# Side-chain swaps in a minibinder against a fibrinogen C-terminal domain

The surface this binder covers is made mostly of loops, with short helical segments among them. It offers exposed backbone, a patch of aromatic and aliphatic side chains, and scattered acidic groups. The target is a fibrinogen C-terminal domain-containing protein from a bony vertebrate (Euteleostomi), and the binder is a helical miniprotein of 86 residues.

Target sequence: MSGASIPASLDPGTGAKNCKELQEKGAVISDWYTIYPEGEKPMKVLCDMHTDGGGWIVIQRRWDGSVDFTRNWSAYKIGFGSRHEFWLGNEKIHKLTTHGKWELRVDLHGFDEVKHFAKYSSFKILGECEKFKLWLGSFIGGTAGDSLSQHHNMKFSTFDEDNDESTATHCAKLFKGGWWFKSCHSAFMNGQYLKGEHKESFVGINWETGRGEFYSYAHVEMKIRPIL

Starting binder: MRKRGDDLSPAIQRMFFVFAKRADRNRGKRAAARRASEEFLELALAEVEAGNGTKRGLRDYLRRELKSASRNAQRFIRRLLRSLRR

Folding the sequences together gives this model.
């Protein structure tokens, strides 16, 4: 009985380069998988096989507020979190997006179960020597509207690495999370988990064009999928 | 040596960010811009009176922000700086 084939998701020596390849090879369950990006060490990633045709690598997720997102440069570089809430890590995101072209989807679900999304035609981040700068393509659509394009070409900042575009304000310190701050932001997936409405403007998980400066979302994801 | 924002509470800095952002959305609306600057100064000076910064610190913060601000935010900041003169 040694002739039975092993699914590609269970064979690390010949595994898929991304979640889309896993899906094409028959993976149908959204779950954690090991992928084998071209020229990189294997990575464990969460694959979303269901949303918008599936095949997405989830690079950021918020669910219940159990994980602290007020982390330093090293933590945002390496990645942090749990199975359910996490930042994949800027080094991994850079390595994934350096080869080929990747689209971005952002999902934003309210506590009232209203679901919004935003999609961008391309997404990558540059290397650490460019401070993991965001390189974002055009907004192609979504019910959340476009709050992320203003962050295009912005460097990543953390409370211990101030790379924003303000001369007097340290945005990452002020808003207590790592992000591609300008002066300071219109979208902030890594903000404080404030469970809906909050009194201070832009201190939560906010999307300005979506539910505005006073609403922090219940479930959010940033996810990427190869185009070609 | 003082750091960015050291003389102002985070609350004043967040208020400035919000009001500057509103100024960008309300370009060309002179009455709205005046009301926003008056509202910001009222709130910021109340924080100063509560011990959460100094008037000099607020002025210095605004001068530094002017260097990186958008054109509409620069107009907003210049209005604030004029109002802080005696």
């Amino acid at each position: 009985m040694s002739g039975a084939s092993i699914p590609a998701s269970l064979d690390p020596g010949t595994g898929a380069k991304n979640c889309k390849e896993l899906q094409e090879k028959g993976a149908v369950i959204s779950d954690w998988y090991t992928i084998y990006p071209e020229g990189e060490k294997p990575m464990k990633v969460l694959c979303d096989m269901h949303t918008d045709g599936g095949g997405w690598i989830v690079i950021q997720r918020r669910w219940d507020g159990s994980v602290d997102f007020t982390r330093n440069w090293s933590a945002y570089k390496i990645g942090f979190g749990s199975r359910h809430e996490f930042w994949l890590g800027n080094e991994k995101i850079h390595k994934l997006t350096t080869h080929g072209k990747w689209e971005l989807r952002v999902d934003l679900h309210g506590f009232d179960e209203v679901k919004h999304f935003a999609k961008y035609s391309s997404f990558k981040i540059l290397g650490e020597c460019e401070k993991f700068k965001l390189w974002l393509g055009s907004f192609i659509g979504g019910t959340a509207g476009d709050s992320l394009s203003q962050h295009h070409n912005m460097k990543f900042s953390t409370f211990d690495e101030d790379n924003d575009e303000s001369t007097a304000t340290h945005c990452a310190k002020l808003f207590k999370g790592g992000w591609w701050f300008k002066s300071c932001h219109s979208a902030f997936m890594n903000g404080q988990y404030l469970k809906g409405e909050h009194k201070e403007s832009f201190v939560g998980i906010n999307w300005e064009t979506g539910r505005g400066e006073f609403y922090s979302y219940a479930h959010v994801e940033m996810k990427i999928r190869p185009i070609l | 040596m003082r750091k960015r924002g050291d003389d102002l509470s985070p609350a004043i800095q967040r208020m400035f960010f919000v009001f500057a952002k509103r100024a960008d959305r309300n370009r060309g609306k002179r009455a709205a811009a005046r009301r926003a600057s008056e509202e910001f100064l009222e709130l910021a000076l109340a924080e100063v009176e509560a011990g959460n910064g100094t008037k000099r610190g607020l002025r210095d913060y605004l001068r530094r922000e002017l260097k990186s601000a958008s054109r509409n935010a620069q107009r907003f900041i210049r209005r604030l700086l004029r109002s802080l003169r005696r």

Binder helix 1 lies across the target's hydrophobic patch, around L174, F175 and F202, and reaches the acidic E200 and E208. Binder helix 3 follows the target loop from E165 to T169. Each variant is made from the current lead, initially the starting binder, and compared with it. All structures and effects are computed, and none has been confirmed by experiment.

## The contact faces of helices 1 and 3

The first variant is R14F+S68T. In helix 1, R14 rests against target L174 and F175 and forms a salt bridge with E200. In helix 3, S68 hydrogen-bonds to the target loop at E165 and T167. The calculation disfavors the pair. The binder can no longer be placed reliably, so its new contacts are unknown. Loss of the salt bridge is a plausible cause, but either swap could be responsible.

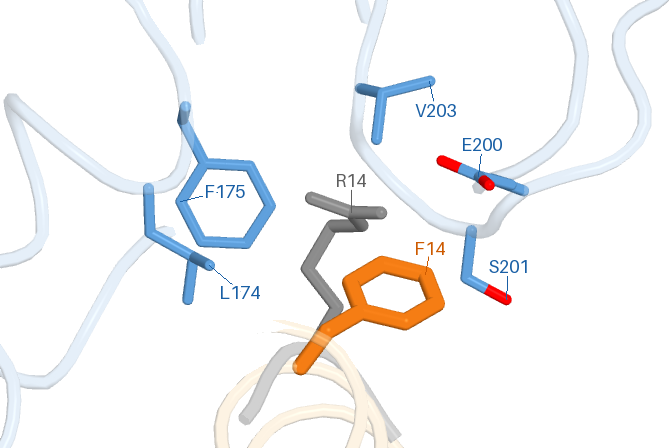
R14F beside target L174, F175 and E200, with the old side chain in gray, the new one in orange and target residues in blue. Throughout, dashed lines are the polar contacts of just the one model drawn; the text goes by what most predictions agree on, which may be fewer bonds.

Y61W+E65H changes helix 3, where both original residues touch target A168 and hydrogen-bond to T169, and E65 also bonds to target S166. The predicted effect is strongly negative, and no dependable arrangement of the complex emerges. The bulky new rings may be hard to fit against the loop, though their effects cannot be separated.

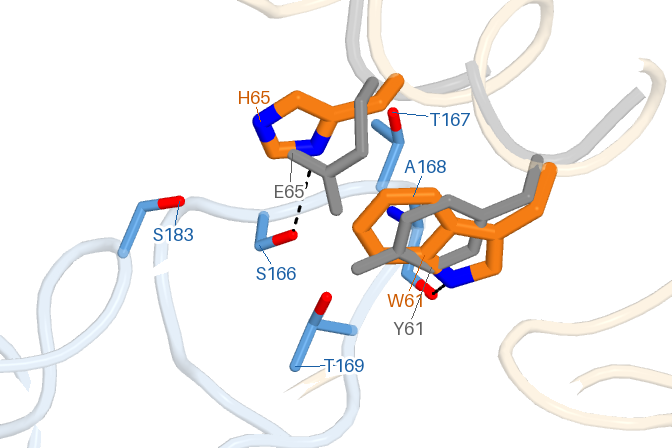
Y61W+E65H beside the target loop from S166 to T169.

R14L alone replaces the arginine that spans target L174, F175 and E200. This variant is strongly disfavored, and its position on the target is uncertain. Arginine can lay its aliphatic stem on nonpolar residues while its tip reaches a carboxylate. Leucine is shorter and uncharged, so it probably cannot do both jobs.

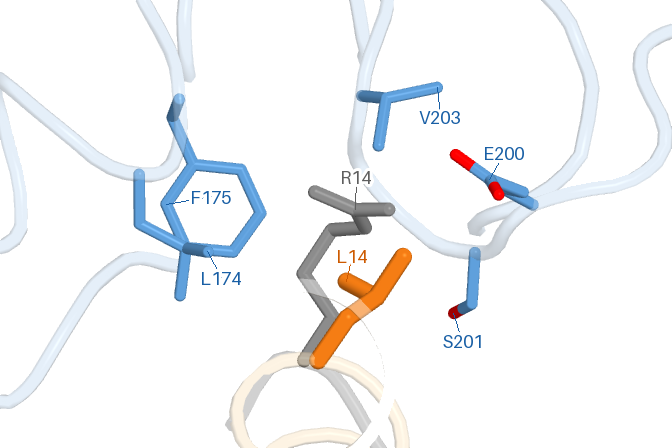
R14L with target L174, F175 and E200.

## Helix 1 at the acidic edge

R22A shortens a helix 1 arginine that only grazes target E213. The predicted effect is negative. The alanine makes no lasting contact, and so slight a loss hardly explains the result. The positive charge may matter at longer range near this acidic surface.

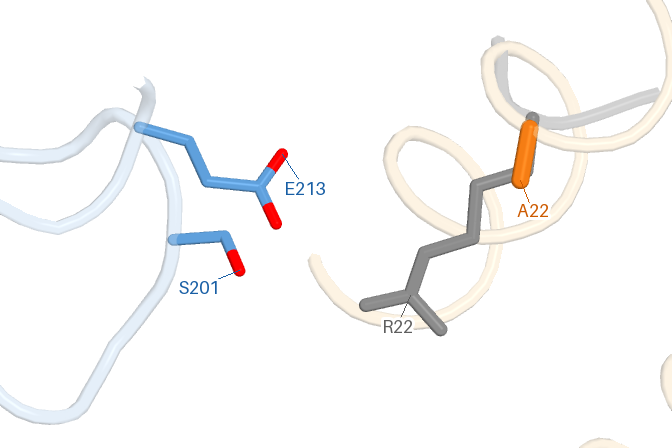
R22A near target S201 and E213.

About a turn farther along, R25F replaces an arginine that forms a salt bridge with target E208. The predicted effect is essentially neutral, and the current lead keeps R25. Phenylalanine finds no steady partner, which suggests that this bridge is dispensable, perhaps because binder K21 also pairs with target E208.

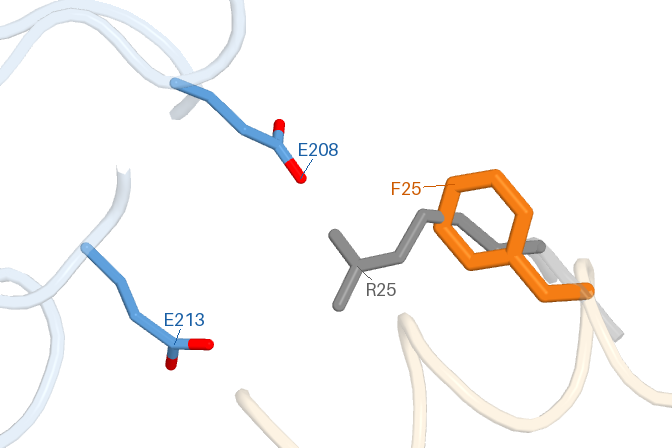
R25F near target E208 and E213.

## The aromatic contacts

Y61L swaps out the helix 3 tyrosine that leans on target A168 and hydrogen-bonds to T169. The variant is disfavored by the calculation, which yields no trustworthy placement. Leucine has neither the flat ring nor the hydroxyl, and either loss could loosen the fit to the loop.

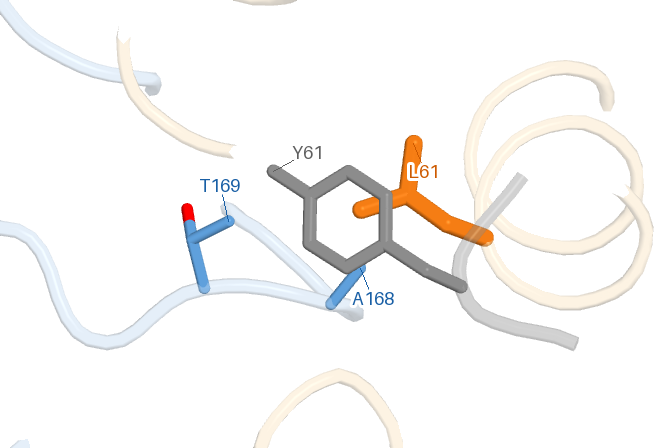
Y61L beside target A168 and T169.

F17Y adds a hydroxyl to the helix 1 ring that nestles among target F175, S183, C184, H185 and F202. The predicted effect is strongly negative. The modelled complex is too uncertain to show new contacts, but a reasonable inference is that this pocket suits a nonpolar ring and poorly accommodates a polar group.

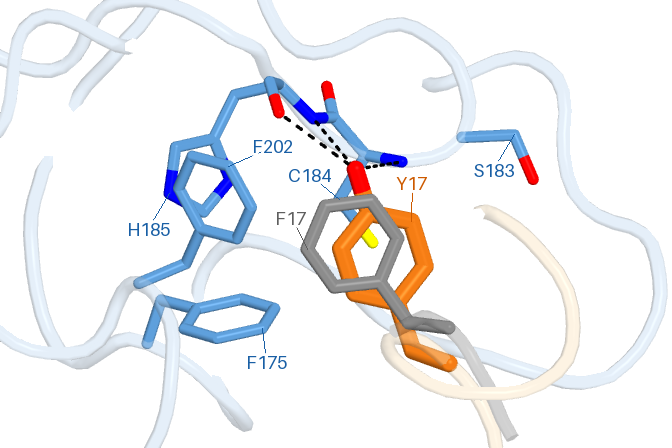
F17Y among target F175, S183, C184, H185 and F202.

## Helix 3 along the target loop

R64V+E65A puts small nonpolar residues in place of neighboring charged ones. Binder R64 touches target A168 and bonds to T167 through its own backbone, while binder E65 hydrogen-bonds to target S166, A168 and T169. The calculation strongly favors this variant, which becomes the current lead.

V64 keeps the backbone bond and lies against both target T167 and A168, whereas A65 only brushes them. Elsewhere, binder K3 gains salt bridges to target D162 and D164 and a hydrogen bond to the backbone of S166, and binder V18 loses contact with target S201. Smaller side chains may let the binder's N-terminal loop settle against the target, and removing a glutamate may ease repulsion from this acidic stretch. Neither swap can be credited alone, but together they show that a design can give up hydrogen bonds and still gain.

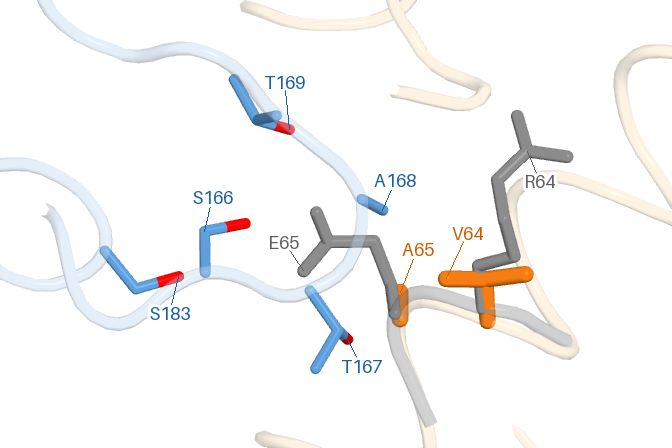
R64V+E65A along target S166, T167, A168 and T169.

## The N-terminal loop and its neighbors

In the current lead, binder loop residue D6 forms a salt bridge with target K173, and V18 in helix 1 touches target F202. D6R+V18L changes both, and the predicted effect is negative. R6 has no steady partner, L18 meets target S201 and E213, and binder R25 gains a bridge to E213. Meanwhile binder K3 loses its contacts with target T169 and H170, and binder G5 loses its backbone bond to target A168. Reversing the charge near a lysine may unsettle the binder loop, although V18L could contribute.

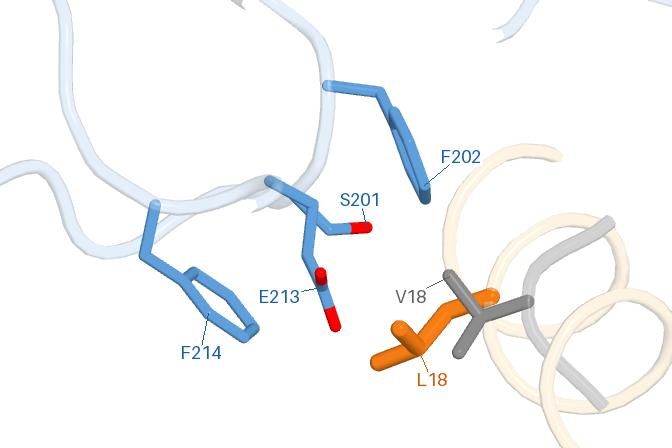
V18L near target S201, F202 and E213.

D6F alone replaces the aspartate paired with target K173. The calculation disfavors it. The new ring reaches target A168, but the salt bridge is gone, binder G5 again loses its backbone bond, and binder R14 fits less closely against target E200. Both replacements of D6 are consistent with the aspartate holding the N-terminal loop in position.

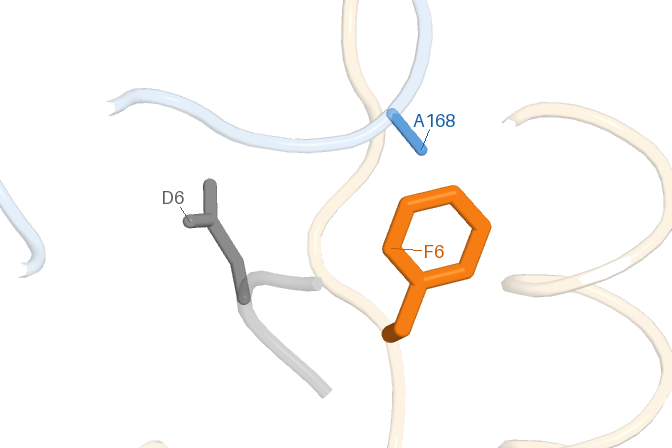
D6F beside target A168, with the old binder superimposed on the new pose.

## Charged and polar groups around the patch

K21A+Y61F alters both contact helices. K21 lies against target F202, bonds to the backbone of H185 and pairs with E208, while binder Y61 touches target A168 and bonds to T169. The predicted effect is negative. A21 makes no steady contact, and F61 stays on target A168 without the hydrogen bond. The lost polar contacts probably matter, in unknown proportions.

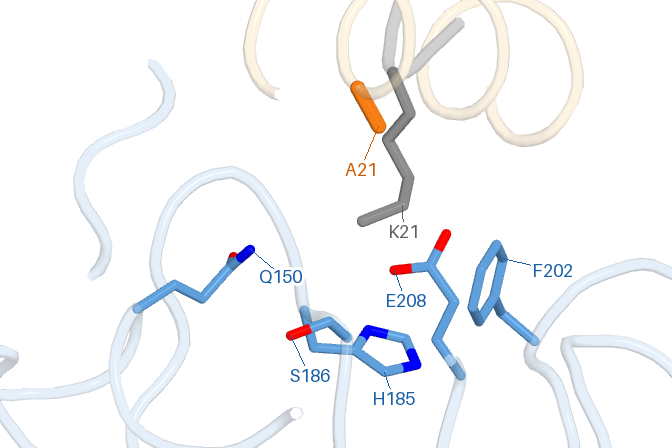
K21A with target H185, S186, F202 and E208.

R14M+Y61V replaces the arginine on target L174, F175 and E200 together with the tyrosine on target A168 and T169. This combination is strongly disfavored. M14 still touches target L174 and F175, and V61 still touches target A168, but the salt bridge and hydrogen bond disappear. Binder Q13 and F16 gain contacts along the target loop as binder K3 and G5 lose some. The shift suggests that nonpolar contact alone at these positions does not preserve the binder's seating.

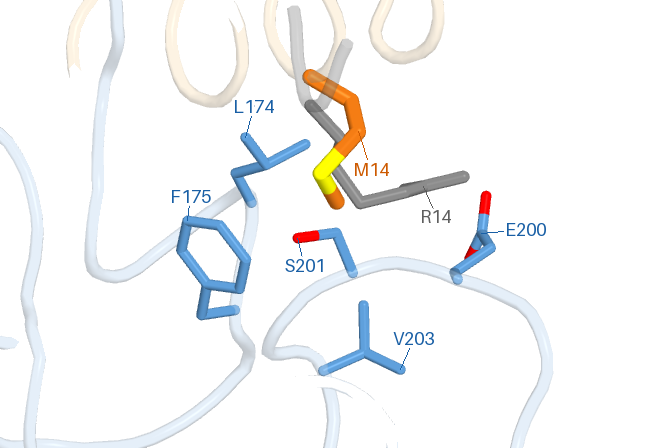
R14M with target L174, F175, E200 and V203.

A11R lengthens a helix 1 residue that has no regular contact with the target. The predicted effect is positive, and the swap joins R64V+E65A in the current lead. R11 forms a salt bridge with target E200, already the partner of binder R14 a turn away. The likely benefit is an added charge pair that costs no existing contact.

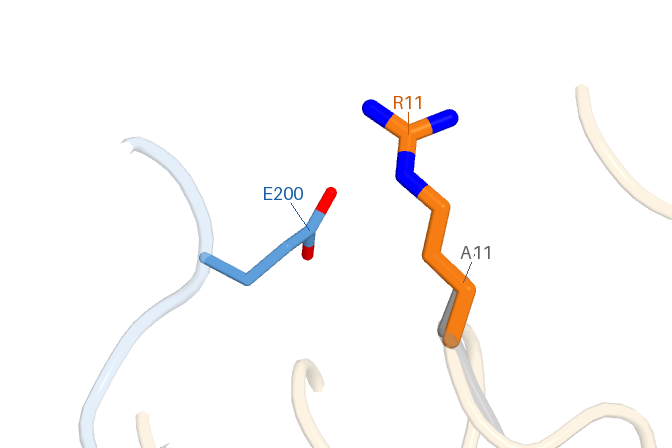
A11R beside target E200.

## Small residues at the target loop, and the adjoining pocket

A46R+S68T combines a helix 2 position that does not engage the target with the helix 3 serine that touches target S166 and bonds to both the backbone and side chain of T167. The calculation disfavors the variant. R46 finds no partner. T68 keeps the side-chain bond but loses the backbone bond and the contact with target S166, and binder K67 no longer touches target T167. Threonine's extra methyl may crowd the loop, though S68T is never tested alone.

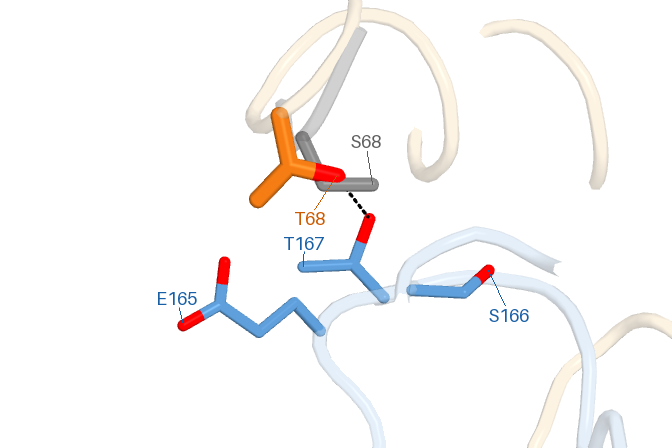
S68T beside target E165, S166 and T167.

G5S+F17H changes the loop glycine whose backbone bonds to that of target A168, along with the phenylalanine in the pocket lined by target F175 and F202. The predicted effect is strongly negative. S5 loses the backbone bond and merely skims the target loop. H17 hydrogen-bonds to target T169 and the backbone of S183 and still touches C184, but leaves F175, H185 and F202. As with tyrosine, a more polar ring seems ill suited to the pocket, and the loss of glycine may add to the cost.

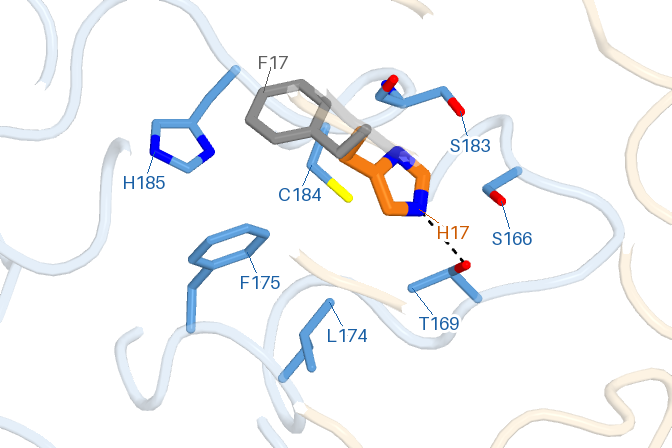
F17H among target T169, F175, S183, C184 and H185.

## The interface as a whole

The best design overall carries A11R+R64V+E65A. The calculation strongly favors it over the starting binder and models its interface with confidence.

Final binder: MRKRGDDLSPRIQRMFFVFAKRADRNRGKRAAARRASEEFLELALAEVEAGNGTKRGLRDYLRVALKSASRNAQRFIRRLLRSLRR

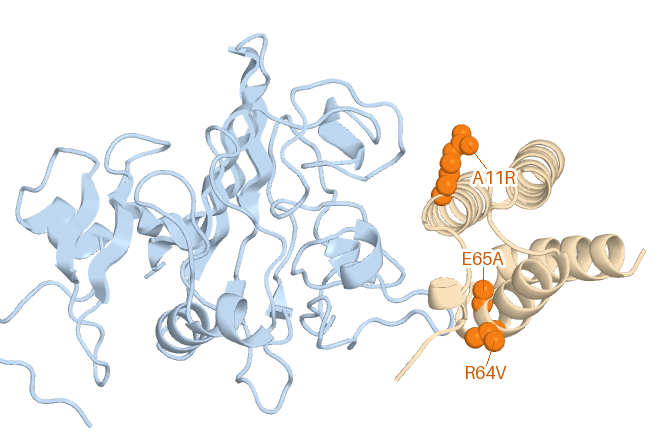
The whole final complex, with the target in pale blue, the binder in pale orange and the side chains that differ from the start as orange spheres.

On binder helix 1, the predictions favor a nonpolar aromatic ring at position 17, flanked by long, positively charged side chains: R11 and R14 toward target E200, and probably K21 toward target E208. They also favor keeping R22, while position 25 tolerates phenylalanine.

Along the target loop, they favor tyrosine at binder position 61, the small nonpolar pair V64 and A65, and probably serine at 68. In the binder's N-terminal loop, K3 reaches target D162 and D164, G5 bonds backbone to backbone with target A168, and the acidic D6 meets target K173.

The changes to avoid, according to the calculation, are polar rings at binder position 17, purely hydrophobic replacements for R14 or Y61, and loss of the negative charge at position 6.